The starting design was a 69-residue helical minibinder against a bacteriophage protein from Pandoraea.

Target sequence: MSATISLTQSDVMTAVRSFLLGVLPSGVEVVRGFDNRVPAPTGPNFVQFWMIGTARLSTNWNEYVGNTQPAPAPQDGKMQARKGVEARVQIDFYGPAAEEYADMVSTLWRDPYGCDAFAAINPEIQPLHADDAKNMPIVNGESQYEQRFMVEALLQINPVTTVPQDFAEELAIEEFINVDAAYPPGA

Starting binder: SLNLEKLIEMFREFLRSLGGYSEEEIEEILGFFARMYQYFQKKKPMSDEAQMALLNQMMEEARQILARQ

Predicted complex (target, then binder):
Amino acid sequence: MSATISLTQSDVMTAVRSFLLGVLPSGVEVVRGFDNRVPAPTGPNFVQFWMIGTARLSTNWNEYVGNTQPAPAPQDGKMQARKGVEARVQIDFYGPAAEEYADMVSTLWRDPYGCDAFAAINPEIQPLHADDAKNMPIVNGESQYEQRFMVEALLQINPVTTVPQDFAEELAIEEFINVDAAYPPGA
Amino acid sequence: SLNLEKLIEMFREFLRSLGGYSEEEIEEILGFFARMYQYFQKKKPMSDEAQMALLNQMMEEARQILARQ
Repeated sequence: MSATISLTQSDVMTAVRSFLLGVLPSGVEVVRGFDNRVPAPTGPNFVQFWMIGTARLSTNWNEYVGNTQPAPAPQDGKMQARKGVEARVQIDFYGPAAEEYADMVSTLWRDPYGCDAFAAINPEIQPLHADDAKNMPIVNGESQYEQRFMVEALLQINPVTTVPQDFAEELAIEEFINVDAAYPPGA
Repeated sequence: SLNLEKLIEMFREFLRSLGGYSEEEIEEILGFFARMYQYFQKKKPMSDEAQMALLNQMMEEARQILARQ
């Protein structure tokens, strides 16, 4: 059994997409980077985003969950490591309403609205800060501009990594140590 | 002449040369670029010069992101 993680980059990006769809008018295309299941943009306004980096916010908190049965039964104990991670997302806005939409997202991300919205989407993901919208036009090589606005936004996430561990001794003393109760792995 | 496939391969090689992006991150950036390319190409087909300008701008932005890490 290999290590597993409770909150993936895909989960974070799904939450960001849900937030954007909730803030922006219906019909605005909002996509994560390359996704071969999503057709090319067709509307006048288009929004896309990607995760540009992560940084640790705190030291890992490790928790050991003992085997559900003593040896020699199959050993199913595990170690869980939690860490606080700051994720940084770049959100690009294209089209005639790009500035307006970038300003709405930047404002509502920083507002109590953002906290409530993310809590409703995924309570393990919390908005921190968003920069003001930046005018980042694309120059097309003929001194023409294609309009683009960009928002860099921050999230706090708390992924838990689980690693199988043998806990034969832990089972014997588990009820006297502050360790989360175990249940059988899988289902 | 240039097309999306050629630009993606040029950008992929550039991103790998920077050394700071994982292969998963590279594919995310390439997808981001591809959608931007498709959006602009649909509005007005780009000359080879315009396509290189777009690529150069995206390469510089990717470099700047790493520098801020």

The binder sat on a surface of strands and loops, using its second and third helices. Helix 2 laid I29, F32, M36, Y39 and F40 against a patch that included the target's F46, W50 and Y94. Helix 3 ran past the target's loop at P137 to G141 and ended near its I52. Binder residues K43, E61 and R68 formed salt bridges with target residues E146, R148 and E152, respectively.

All structures and changes in binding described here were computed, not measured. Each step made one mutation in the parent, meaning the best design up to that point.

## Step 1: M36F

M36F made the design far less likely to bind, by the model. In helix 2, the methionine had packed against the target's Y94 and I138. With phenylalanine there was no reliable pose, so no new contacts could be read. A rigid ring may be too bulky for this spot. The parent kept M36.

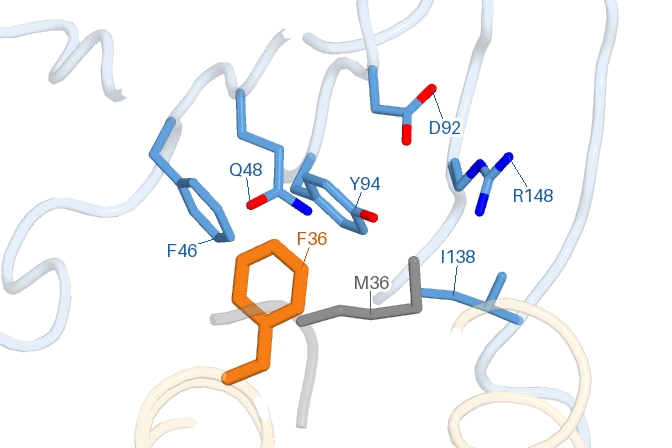
M36F near the target's F46, Q48, Y94 and I138, with the old side chain gray, the new one orange and target residues blue. Throughout, dashed lines are the polar contacts of just the one model drawn; a bond that most other predictions lack is treated as absent in the text.

## Step 2: Q57A

Predicted affinity was lower with Q57A. This helix 3 glutamine had hydrogen-bonded to the backbone of the target's P137 and V139 while resting against I138. Alanine made no consistent contact, being short and lacking a polar group to offer the loop. A new contact between binder K44 and target Q144 evidently did not compensate, and Q57 stayed.

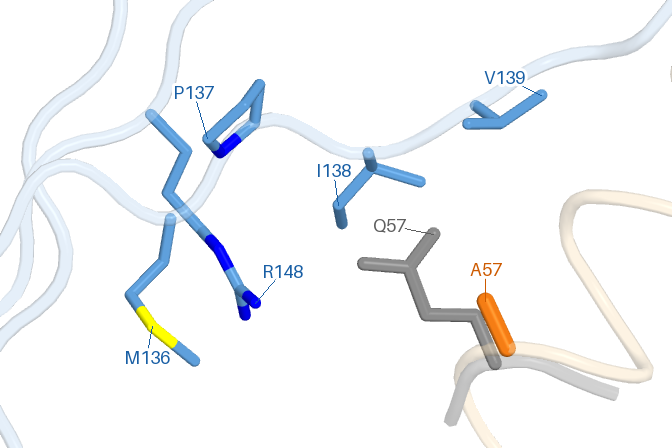
Q57A beside the target's P137, I138 and V139.

## Step 3: E27F

E27F left predicted affinity about the same. The helix 2 glutamate had only grazed the target's F34, whereas phenylalanine packed against it. Pairing aromatic rings can be favorable, but this seemingly peripheral contact brought no clear gain and was not kept.

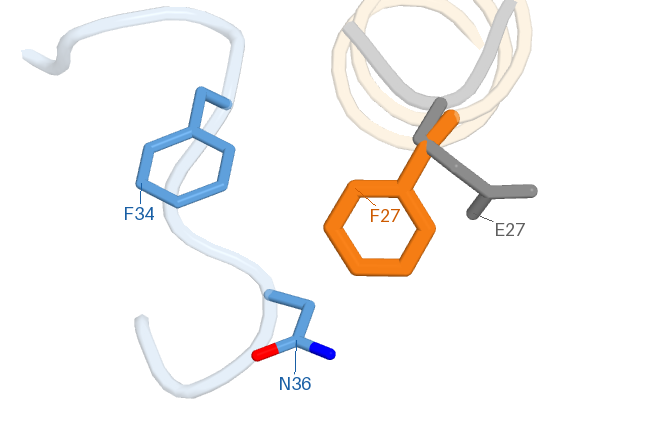
E27F with the target's F34 and N36.

## Step 4: F32M

With F32M, predicted affinity was higher. The helix 2 phenylalanine had packed on the target's Q48, F49, W50 and D92, with a backbone hydrogen bond to Q48. Methionine kept that bond and the packing on Q48 and W50, and reached the target's G33 in place of F49 and D92. Elsewhere, binder L54 lost contact with target I138.

The contacts alone do not explain the gain, though a flexible side chain may fit this surface more easily than a ring. This design became the parent.

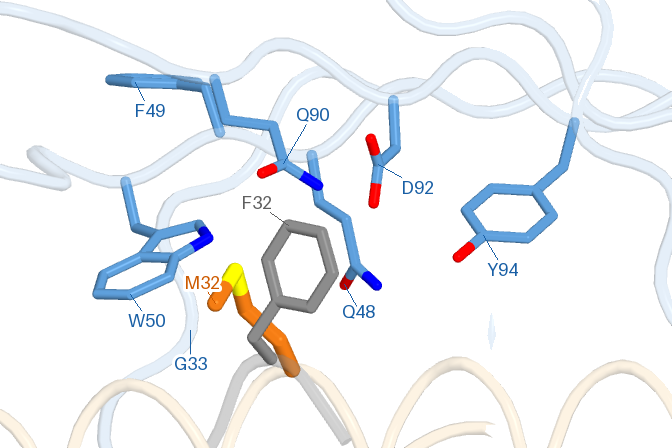
F32M among the target's G33, Q48, F49, W50 and D92.

## Step 5: Y39W

The model rated Y39W less likely to bind. In helix 2, tyrosine had packed on the target's P41, F46 and Y94 and hydrogen-bonded to the backbone of P44. Tryptophan kept the packing and added the target's G95, but its hydrogen bond went to the backbone of G43. Tyrosine's size and hydroxyl placement probably suited this loop better, and it was retained.

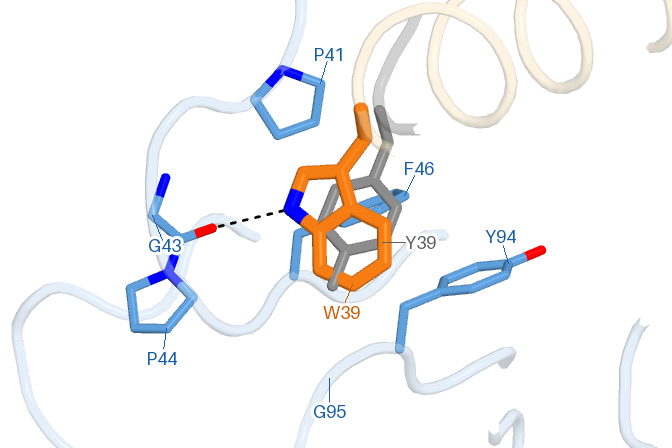
Y39W with the target's P41, G43, P44, F46, Y94 and G95.

## Step 6: Q57L

Q57L lowered predicted affinity. Leucine still packed on the target's I138, but could not reproduce the glutamine's hydrogen bond to the P137 backbone. Together with the alanine result, this suggested that the amide mattered and that hydrophobic bulk was no substitute. The parent was unchanged.

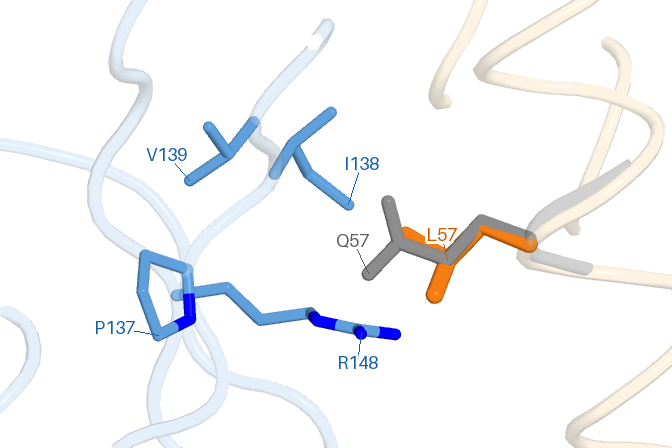
Q57L against the target's P137, I138 and V139.

## Step 7: E27S

E27S made little difference to predicted affinity. Serine traded the glutamate's glancing contact with target F34 for a hydrogen bond to the backbone of target D35, while binder E28 stopped packing on target W50. Acidic, aromatic and small polar residues had now fared alike here, suggesting a tolerant position. E27 remained.

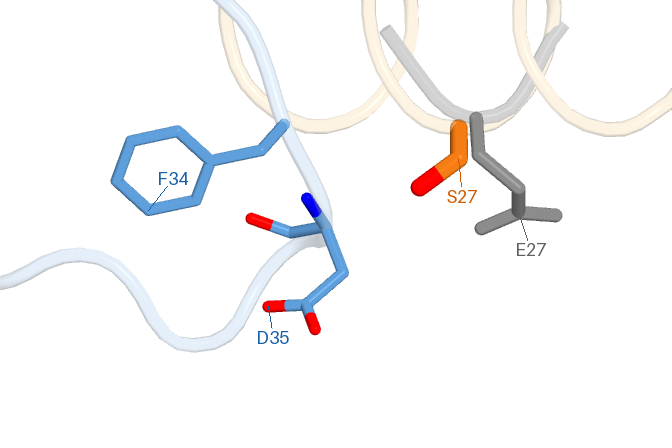
E27S near the target's F34 and D35.

## Step 8: M36P

M36P was more likely to bind, by the model. Methionine had packed on the target's Y94 and I138, while proline sat against F46, Q48 and Y94. Binder M32 gained contacts with target F49 and D92, and binder E27 with target F34. In exchange, binder Y39 lost its packing on target Y94, and binder Q69 its hydrogen bond to target I52.

Proline is usually risky within a helix because it lacks a backbone NH and can cause a kink. Here its compact ring may have let helix 2 settle better against the strands, which would also fit the result with bulky phenylalanine. The new parent carried F32M and M36P.

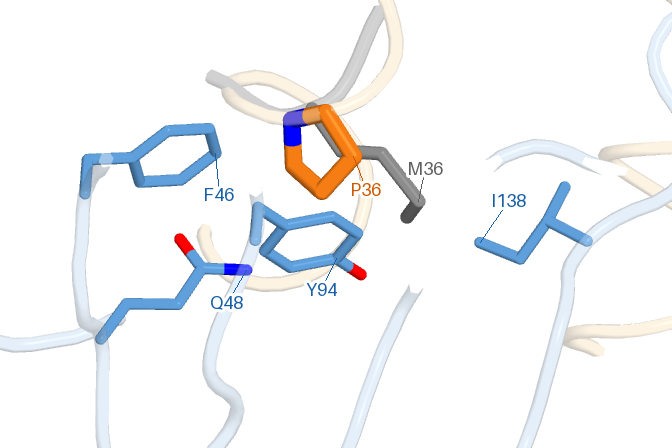
M36P with the target's F46, Q48, Y94 and I138.

## Step 9: K42V

Predicted affinity fell sharply with K42V. The lysine, late in helix 2, had hydrogen-bonded to the backbone of the target's P41, and valine made no lasting contact. Other contacts formed, but binder P36 left target F46 and the salt bridge from binder K43 to target E146 broke. Valine is short, nonpolar and poorly suited to helices, so it may have both removed an anchor and disturbed its neighbors. K42 was kept.

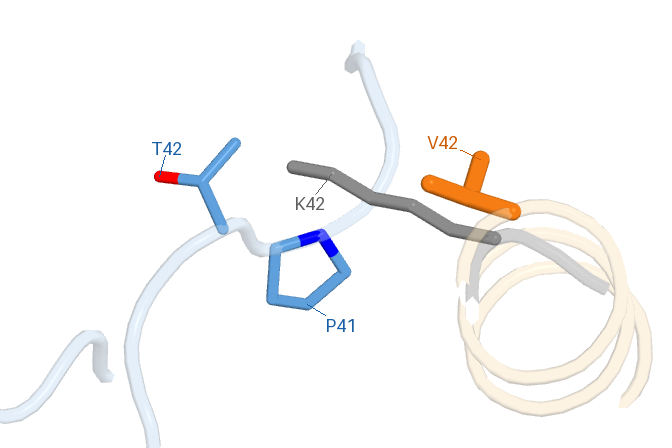
K42V next to the target's P41 and T42.

## Step 10: Q69V

Q69V was about as likely to bind as the parent, by the model. The C-terminal glutamine had only brushed the target's I52, and valine did little more, brushing I52 and R56. Binder E25 and Y39 picked up contacts, while binder I65 lost its packing on target I52. Valine found no real hydrophobic seat and was not adopted.

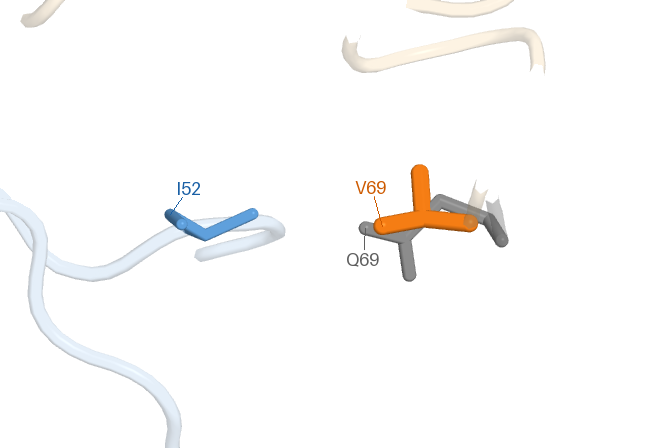
Q69V beside the target's I52.

## Step 11: L54I

L54I gave a much lower predicted affinity. The helix 3 leucine, which in this parent again packed on the target's I138, gave way to an isoleucine that packed on V139 instead. Helix 2 contacts shifted too: binder R35 and Y39 made new hydrogen bonds, but P36 lost the target's F46 and Q48, and Q38 lost its A40. Isoleucine branches closer to the backbone, and that shape may have altered how both helices sat. L54 stayed.

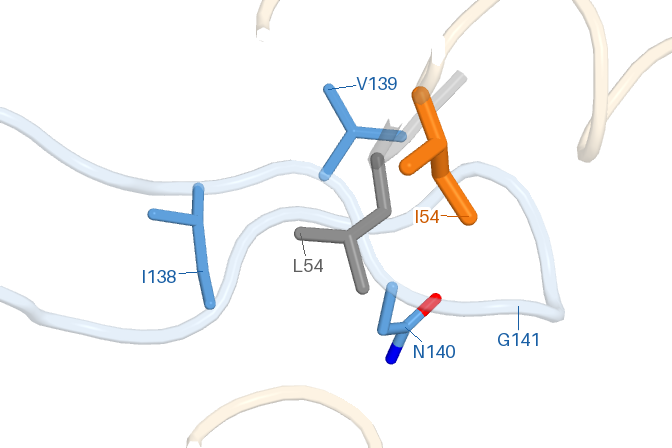
L54I along the target's loop from I138 to G141.

## Step 12: Q69R

The design became more likely to bind with Q69R, according to the model. Where glutamine had lightly touched the target's I52, arginine hydrogen-bonded to its backbone, restoring a link seen in the starting design. A long polar residue may secure this end of the binder in a way valine could not. Q69R joined F32M and M36P in the parent.

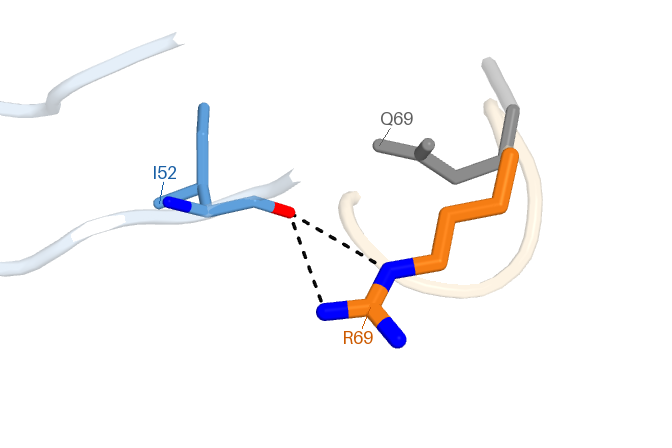
Q69R with the target's I52.

## Step 13: L54I

In the new parent, L54I again lowered predicted affinity by a wide margin. Isoleucine gave up the target's I138 for V139 and N140. Binder R35, P36 and I65 lost their packing on target V38, Q48 and I52, respectively. The repeat strengthened the inference that leucine's shape mattered, beyond its hydrophobicity, and leucine was retained.

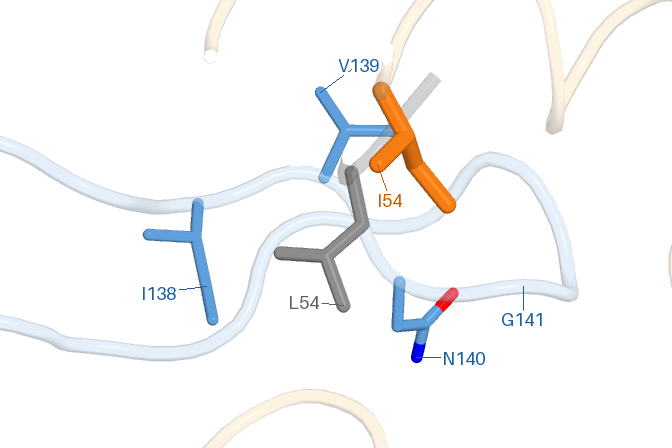
L54I near the target's I138, V139 and N140.

## Step 14: E49D

Predicted affinity was essentially unchanged by E49D. The helix 3 glutamate had only skimmed the target's N140 and G141, and the shorter aspartate made no regular contact, so there was probably little to lose. A new hydrogen bond between binder E28 and target Q9 brought no evident benefit. The parent kept E49.

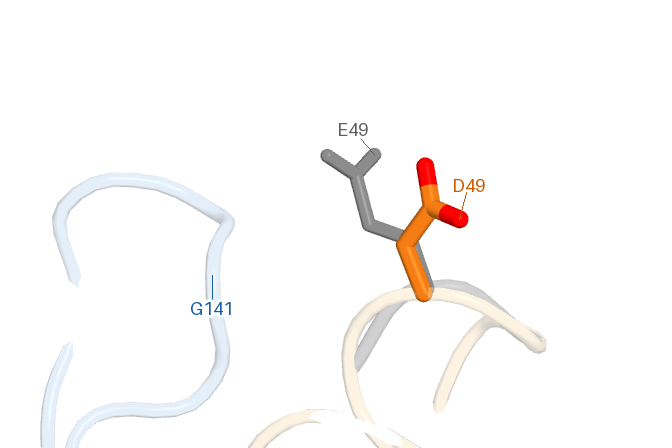
E49D near the target's G141.

## Step 15: Y21R

Y21R was much less likely to bind in the model. This loop tyrosine had made only faint contact with the target's W50, and arginine made equally faint contact with I52, which hardly explains so large a drop. Elsewhere, binder P36 lost target F46, binder R69 lost its bond to target I52, and binder R68 came close to the like-charged target R88. The tyrosine may have helped hold the binder's own helices in position, and it stayed.

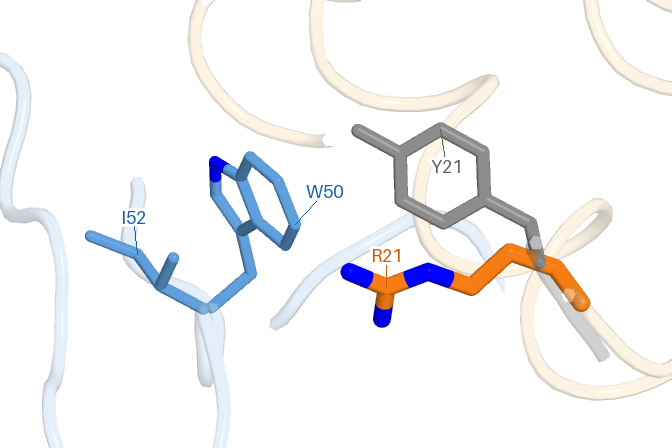
Y21R with the target's W50 and I52.

## Step 16: E61K

E61K caused a large drop in predicted affinity. The helix 3 glutamate had formed a salt bridge with the target's R148. Lysine instead paired with the target's E152 and hydrogen-bonded to its Q90, and binder K44 gained a salt bridge to target E142.

However, binder E28 lost its salt bridge with target R32, M32 lost target D92, Q57 lost its bond to target V139, and R68 approached target R88. Reversing the charge beside the target's R148 probably cost more than the new pairs returned. E61 was retained.

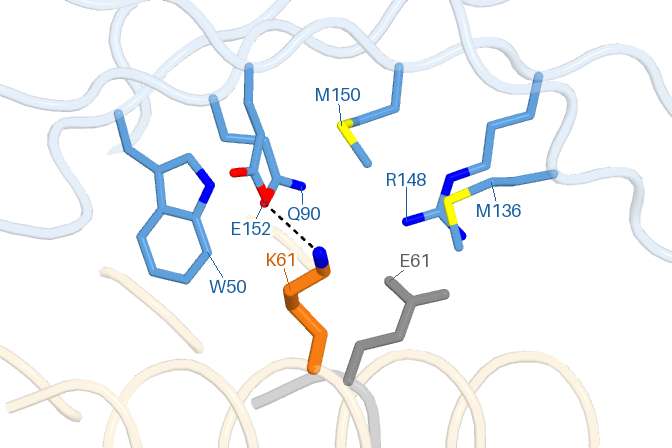
E61K among the target's Q90, R148 and E152.

## Step 17: K44R

K44R had no clear effect on predicted affinity. The lysine, in the loop after helix 2, had lain just within reach of the target's E142, while arginine hydrogen-bonded to its Q144. Such a bond at the rim likely competes with water and adds little. The mutation was not carried forward.

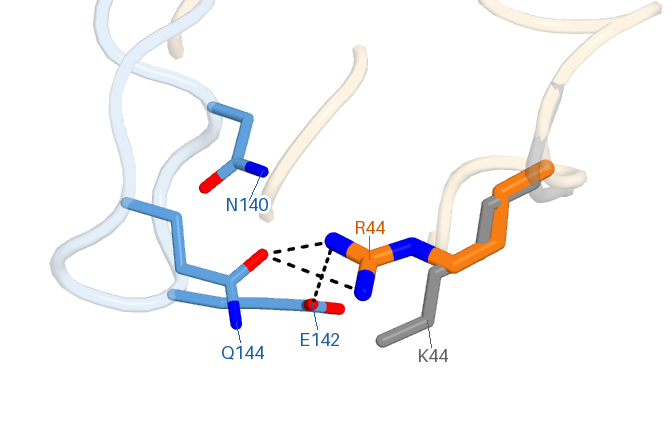
K44R with the target's N140, E142 and Q144.

## The best design and what the target favors

The best design was the parent from step 12, carrying F32M, M36P and Q69R. Its predicted affinity was far higher than that of the starting design, and its interface was modelled with confidence.

Final binder: SLNLEKLIEMFREFLRSLGGYSEEEIEEILGMFARPYQYFQKKKPMSDEAQMALLNQMMEEARQILARR

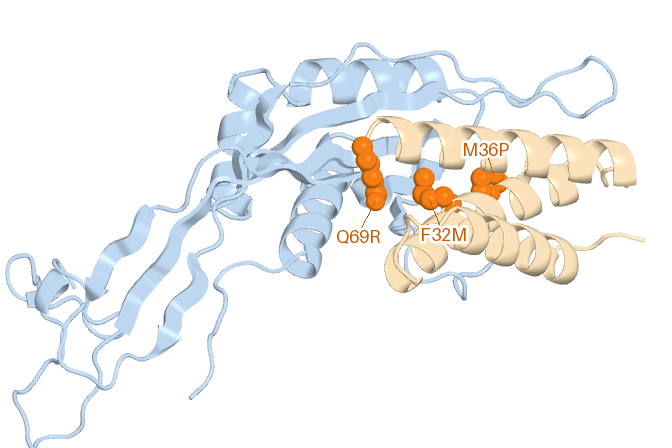
The whole final complex, with the target pale blue, the binder pale orange and the side chains that differ from the start shown as orange spheres.

On helix 2, the predictions favored fit over bulk: flexible methionine at 32 against the target's Q48 and W50, compact proline at 36 against its F46, Q48 and Y94, and tyrosine at 39 beside its P41. On helix 3, they favored leucine at 54 on the target's I138 and an acidic residue at 61 facing its R148. They also favored polar residues able to bond with the target's backbone, namely lysine at 42, glutamine at 57 and arginine at 69.

Binder I29, R35, F40 and I65 supplied further packing, and K43 and R68 supplied salt bridges, though none was tested by mutation. Binder positions 27, 44 and 49 tolerated the substitutions tried without gaining from them.

The predictions argued against larger rings at binder positions 36 and 39, beta-branched residues at 42 and 54, nonpolar residues at 57, a positive charge at 61, and arginine in place of the loop tyrosine at 21.